Redesigning a minibinder against a LexA DNA-binding domain protein

The target was a LexA repressor DNA-binding domain-containing protein from a Bacillota bacterium, possibly represented here by just one domain.

Target sequence: MITQIQVKILKTIKTYIEKKGYSPSLDELKKEIPLKSKEDLNGQMKSLEKLGCIKKQQSLARSIIITDQGKSLLKLLSN

The site combined the target's N-terminal M1 and I2, a patch around K50, L51 and C53, and a helical stretch from D68 to L77. The starting design was a minibinder of 74 residues.

Starting sequence: MNSRVKELIKGVLETSDNEEFLRATIIFLAAWENSGLSDDEGIREFIKIFSGKYGPEVEEAAKILDEREKRAKQ

Modelled complex:
């Protein structure tokens, strides 16, 4: 199932890119997302990637993009 | 004025633990939004595409949709 944490992650990334013009770092995301650790955040990010909602390059900072699928999912679940 | 195809898709996303089906459903959502198809056409295409391989999951999502619509009319 798709969780509210995953929706919040997508929304946070989308809002950040809209405002800044580039991807947030994982540290910046962790500050906005109510997860216990960066490992938990990374696990959620891997799940979103497997679902086709985001893409990122391993070991490349600020490489997160939201796919068209991720934008559609966010729009559906954010009302 | 909720889209019935969107409510069907929400039901899948809220209940399925099948990652492959979840991914395929999200692809369908994005494709349907760009297609110009109506809600009725969208529901028929969703069922046509997914009922063979994901029949039980599709039926559960349809059942949840029907139950929600019945409560909304009460």
């Amino acid at each position: 199932m798709i969780t509210q944490i995953q929706v919040k992650i997508l929304k946070t990334i989308k809002t950040y890119i809209e405002k800044k013009g580039y991807s947030p770092s994982l540290d910046e995301l962790k500050k906005e997302i109510p997860l216990k650790s960066k490992e938990d955040l990374n696990g959620q990010m891997k799940s979103l990637e497997k679902l086709g909602c985001i893409k990122k390059q391993q070991s490349l900072a600020r490489s997160i993009i939201i796919t068209d699928q991720g934008k559609s999912l966010l729009k559906l679940l954010s009302n | 004025m909720n889209s019935r195809v969107k409510e069907l898709i929400k039901g899948v996303l809220e209940t399925s633990d099948n990652e492959e089906f979840l991914r395929a459903t999200i692809i369908f959502l994005a494709a349907w939004e760009n297609s110009g198809l109506s809600d009725d056409e969208g529901i028929r295409e969703f069922i046509k595409i997914f009922s063979g391989k994901y029949g039980p999951e599709v039926e559960e999502a349809a059942k949840i949709l029907d139950e929600r619509e019945k409560r909304a009319k009460q």

The binder faced the site with its first two helices and the loop between them. Each step mutated the baseline, meaning the best design so far, and was compared with it. All structures and outcomes described here were computed, and none was tested in the laboratory.

The first step, E14M/I26V, underperformed the starting design in silico. In the binder's second helix, I26 had packed against target Q69 and L73, whereas the shorter valine reached only Q69. M14, in the first helix, merely grazed the target, as E14 had. Binder L13 picked up L73, but the thinner packing at position 26 may have outweighed this.

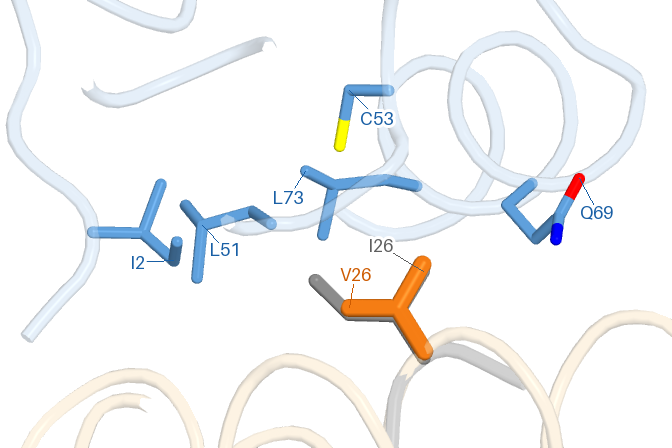
I26V near target I2, L51, C53, Q69 and L73, with the old side chain in gray, the new one in orange and target residues in blue. Only one of the repeated predictions is pictured each time, with dashes for its possible hydrogen bonds; the text counts only contacts that most of the models share.

E33L/I64K also underperformed. E33, in the second helix, had formed a hydrogen bond with target S72 and a salt bridge with target K75. Leucine can make neither and simply rested against S72. Position 64, in the fourth helix, had no lasting target contact in either form, making the lost polar interactions the likelier cause.

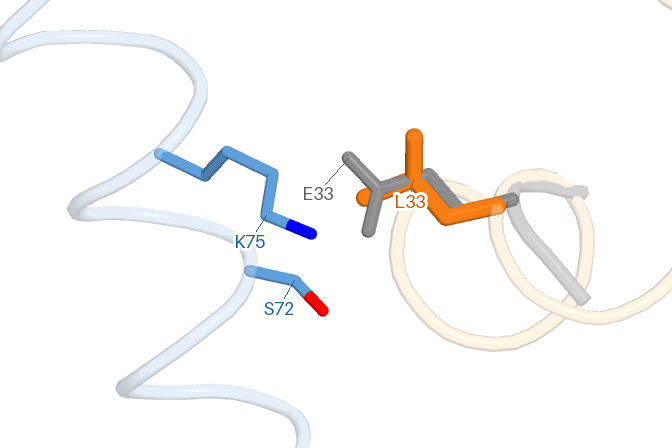
E33L beside target S72 and K75.

E19A/L29M underperformed by a wide margin, and the binder could not be placed on the target with confidence. In the second helix, E19 had lain against target K50, and L29 against S72 and L76. Alanine removed a charge complementary to the lysine and methionine added flexibility, but their effects could not be separated.

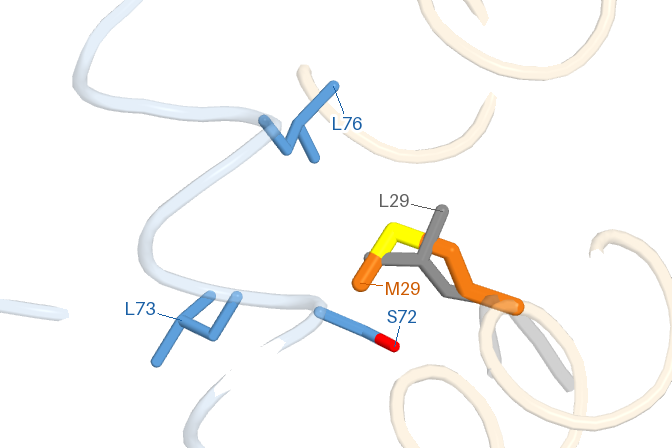
L29M near target S72, L73 and L76.

E20D/E33D outperformed the baseline in silico. Both mutations shortened an acidic side chain in the second helix. D33 kept the hydrogen bond to target S72 and the salt bridge to K75, while position 20 still made no stable contact. These unchanged contacts did not explain the gain. Both mutations were carried forward.

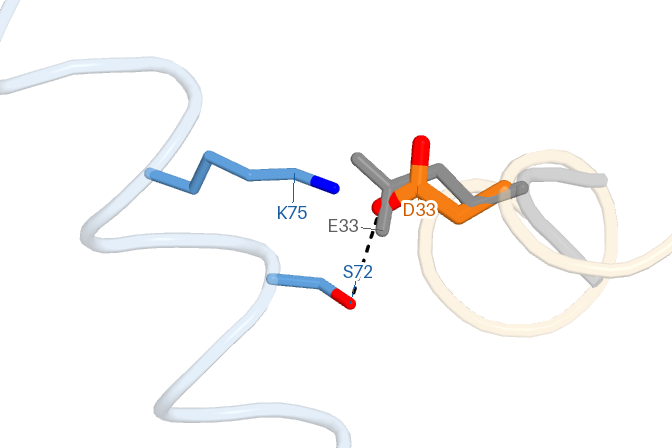
E33D beside target S72 and K75.

I26G, made alone, severely underperformed and left the binding mode uncertain. The baseline's isoleucine had packed against target C53, Q69 and L73. Glycine removes that side chain entirely and also tends to destabilize helices, so both the interface and the fold may have suffered.

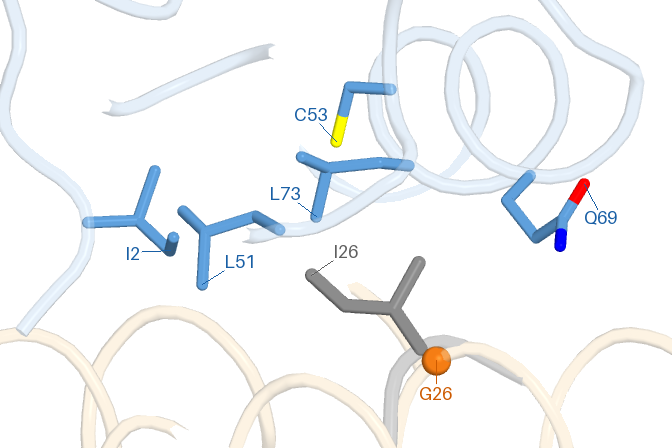
I26G laid onto the earlier design's pose, near target I2, L51, C53, Q69 and L73.

With K10N/A30D, the design greatly underperformed, again without a reliable placement. K10, in the first helix, had packed against target L76, and A30, in the second, against Q69. Lysine's long hydrocarbon stem can cover a leucine in a way that short, polar asparagine cannot, although this step alone could not assign the loss to either mutation.

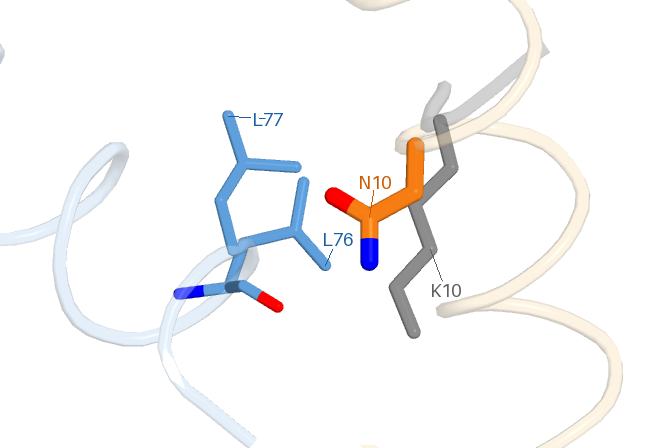
K10N laid onto the earlier design's pose, near target L76 and L77.

K10R/E14S underperformed heavily as well. R10 formed a hydrogen bond to the backbone of target L76 in place of lysine's packing, and S14, like E14, only brushed target M1. The new bond may have been a poor exchange for nonpolar contact, or serine may have weakened the first helix.

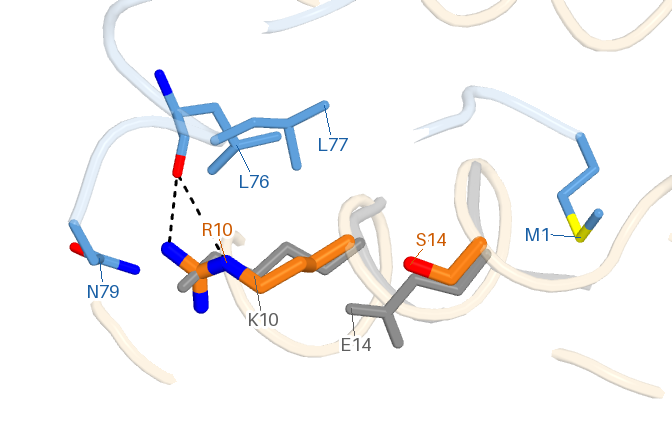
K10R and E14S near target M1, L76, L77 and N79.

I26M/L29W underperformed sharply, yielding no trustworthy model of the complex. It replaced both the isoleucine against target C53, Q69 and L73 and the leucine against S72 and L76. The new residues were still hydrophobic, which suggested that shape mattered at one or both positions.

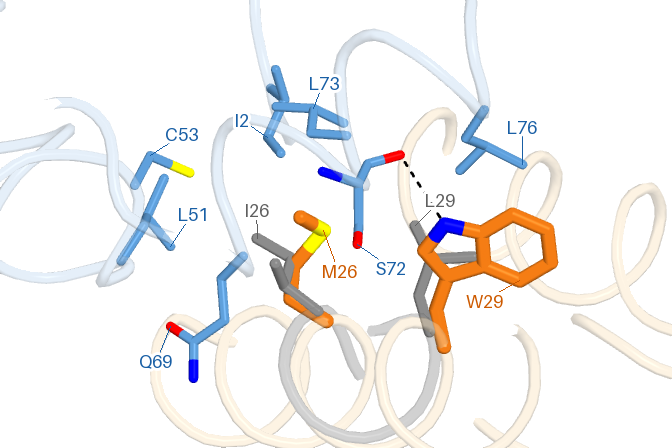
I26M and L29W near target I2, L51, C53, Q69, S72, L73 and L76.

L13I/E19S substantially underperformed the baseline. I13, in the first helix, preserved leucine's backbone hydrogen bond to target I2 and its packing against I2 and L73. S19, however, gave up glutamate's contact with target K50 and only skimmed L51. Elsewhere, binder I27 gained target Q69 and binder I9 lost target L76. Both replacements of E19 had now accompanied large losses, suggesting a role for its charge or length, though neither was tested alone.

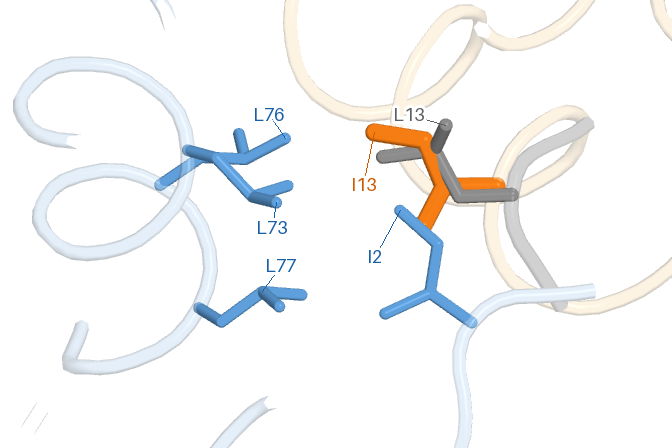
L13I near target I2, L73, L76 and L77.

E14L/A30D outperformed the baseline, and both mutations were kept. Whereas A30 had touched only target Q69, D30 packed against D68 and Q69 and hydrogen-bonded to S72, a hydroxyl well suited to a carboxylate partner. L14 lightly touched target M1, I2 and L77, and binder K10 gained L77. Binder D33 lost its bond to S72, and I9 its packing on L76. Since A30D had also been part of a large loss with K10N, its effect appeared to depend on the accompanying mutation, and suspicion for that loss shifted toward K10N.

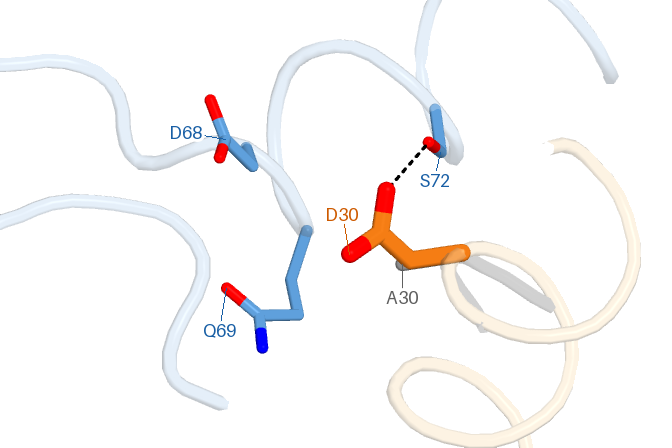
A30D beside target D68, Q69 and S72.

K10V/L29N underperformed the new baseline badly, with no dependable binding mode. K10 had covered target L76 and L77, and L29 had covered S72 and L76. A shorter side chain at one position and a polar one at the other plausibly stripped packing from both sides of L76.

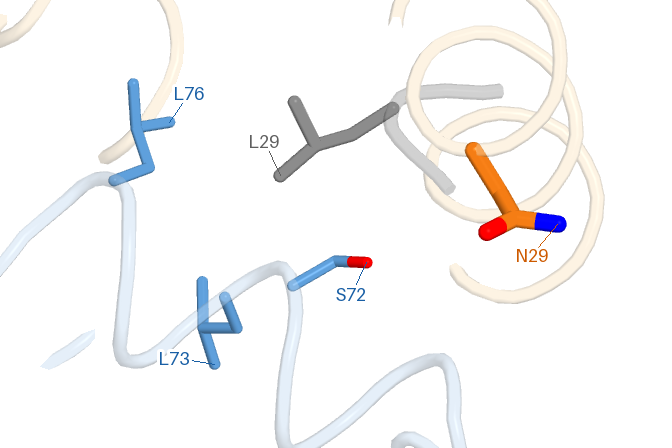
L29N laid onto the earlier design's pose, near target S72, L73 and L76.

A large underperformance also followed L13Q/R23I, whose placement was likewise uncertain. L13 had packed against target I2 and bonded to its backbone. R23, in the second helix, had packed against target L51 and donated a hydrogen bond to the backbone of K50. Glutamine is a poorer partner for a nonpolar surface, and isoleucine's side chain cannot donate that bond, so either could have been responsible.

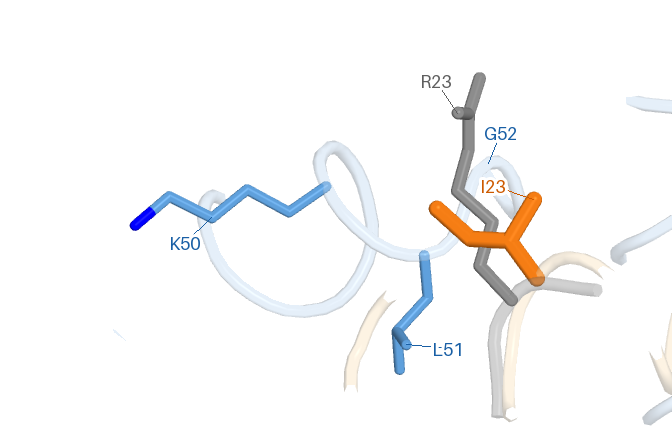
R23I laid onto the earlier design's pose, near target K50, L51 and G52.

The single mutation G11V outperformed the baseline and was adopted. Neither glycine nor valine at this first-helix position made a sustained target contact, but nearby I9 regained its packing against target L76. Replacing a flexible glycine may have steadied the helix and so helped the interface indirectly.

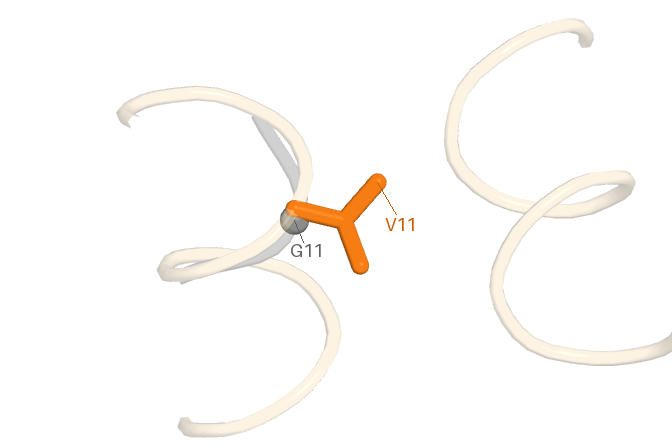
G11V, with no target residue close enough to be drawn.

I9V/L22F underperformed considerably. V9 still packed against target L76. In the second helix, L22 had packed against target M1, and the larger F22 reached I2, L51 and L73 as well. Yet binder L13 lost its packing on I2, E19 lost K50, and I26 lost L73. The ring seemed to gain its contacts by crowding out its neighbors.

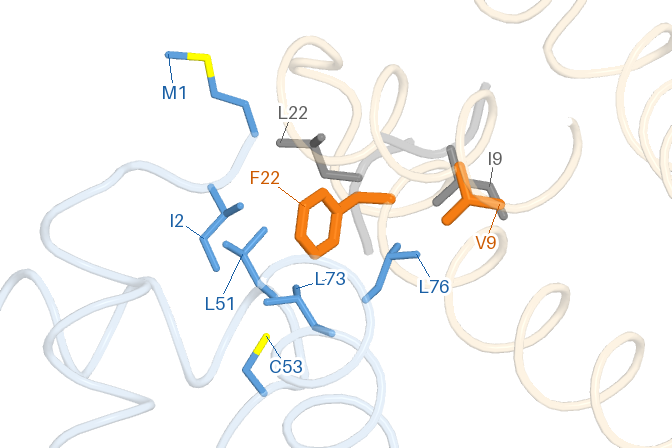
L22F and I9V near target M1, I2, L51, C53, L73 and L76.

D17E/I27A performed about level with the baseline in silico and was not retained. Before and after mutation, loop position 17 only grazed target M1, and second-helix position 27 only grazed Q69. Such marginal contacts were consistent with the lack of effect.

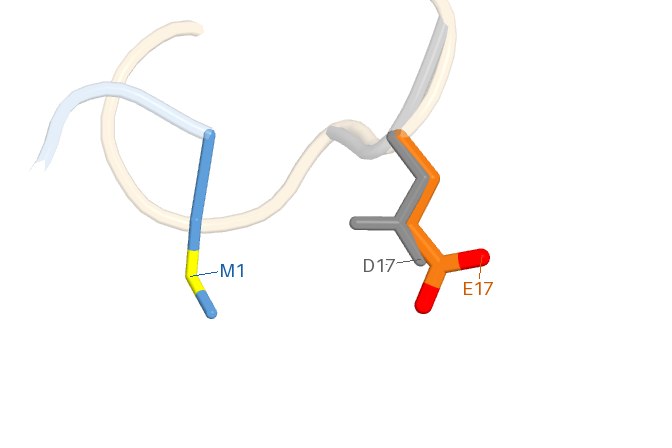
D17E beside target M1.

L13M/S16D underperformed by a large margin and gave no convincing complex. L13 and the loop residue S16 had made backbone hydrogen bonds to target I2 and M1, respectively, with L13 also packing against I2 and L73. Such bonds need no particular side chain, but altered packing or loop shape could have pulled them out of alignment.

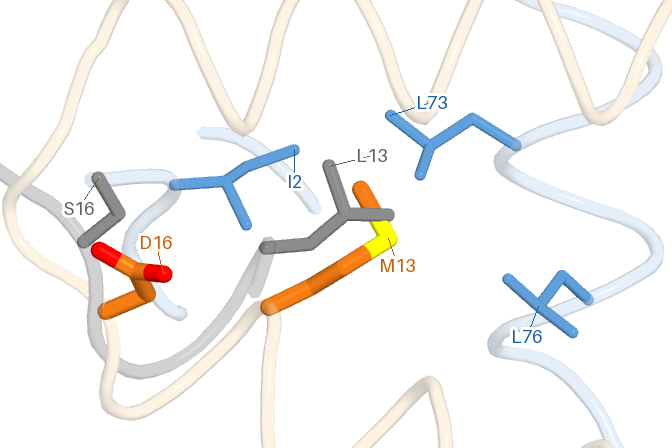
L13M and S16D near target I2, L73 and L76.

L22K/D33E, too, greatly underperformed and could not be positioned reliably. D33 had by now been only in light contact with target S72 and K75, and glutamate had been accommodated there in the starting design. The more likely problem was the charged lysine replacing L22 against the nonpolar side chain of target M1.

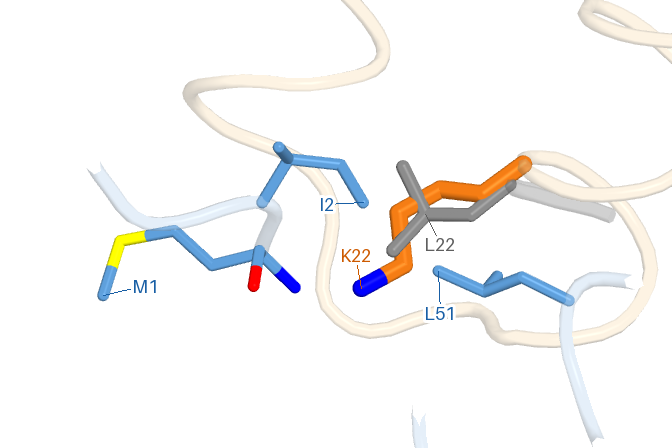
L22K near target M1, I2 and L51.

N2P/L29Y outperformed the baseline, and both mutations were retained. Position 2, near the binder's N-terminus, stayed out of steady contact, while Y29 packed against target S72 and L76 as leucine had. Binder D30 shifted its packing from Q69 to S72, and L13 lost L73. Tyrosine's ring and hydroxyl may suit this partly polar surface, but proline could have contributed, and the poorer results with methionine, tryptophan and asparagine at position 29 all involved second mutations.

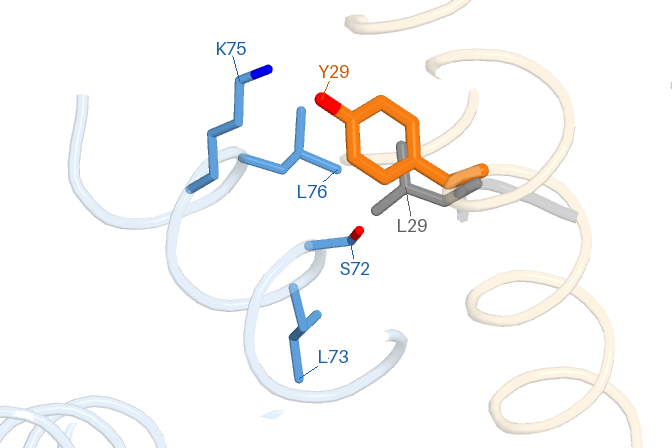
L29Y near target S72, L73, K75 and L76.

This design, carrying N2P/G11V/E14L/E20D/L29Y/A30D/E33D, was the best overall. It far outperformed the starting design in silico, and its interface was predicted with confidence.

Final sequence: MPSRVKELIKVVLLTSDNEDFLRATIIFYDAWDNSGLSDDEGIREFIKIFSGKYGPEVEEAAKILDEREKRAKQ

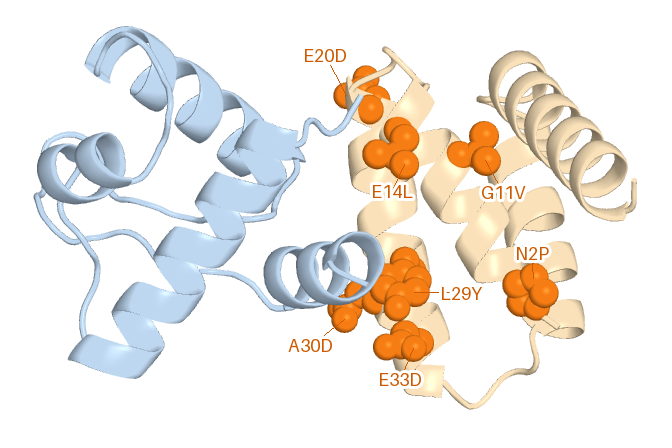
The final complex, with the target in pale blue, the binder in pale orange and side chains that differ from the start as orange spheres.

For this target, the predictions favored well-fitted nonpolar packing bordered by polar contacts. Binder K6, I9, K10 and Y29 surrounded target L76, with L14 against L77 and I26 against Q69 and L73. Binder L13 and S16 held the target's N-terminus through backbone hydrogen bonds, while L13, L22 and R23 packed against I2, M1 and L51. Acidic side chains were favored at the edges, with E19 beside target K50, D30 hydrogen-bonding to Q69 and S72, and D33 pairing with K75. Behind the interface, valine was preferred to glycine at position 11.

The clearest thing to avoid was removing the side chain at position 26. With less certainty, because the mutations came in pairs, the predictions also disfavored replacing K10, L13, E19 or R23, putting extra bulk or charge at position 22, and losing the acidic group at position 33.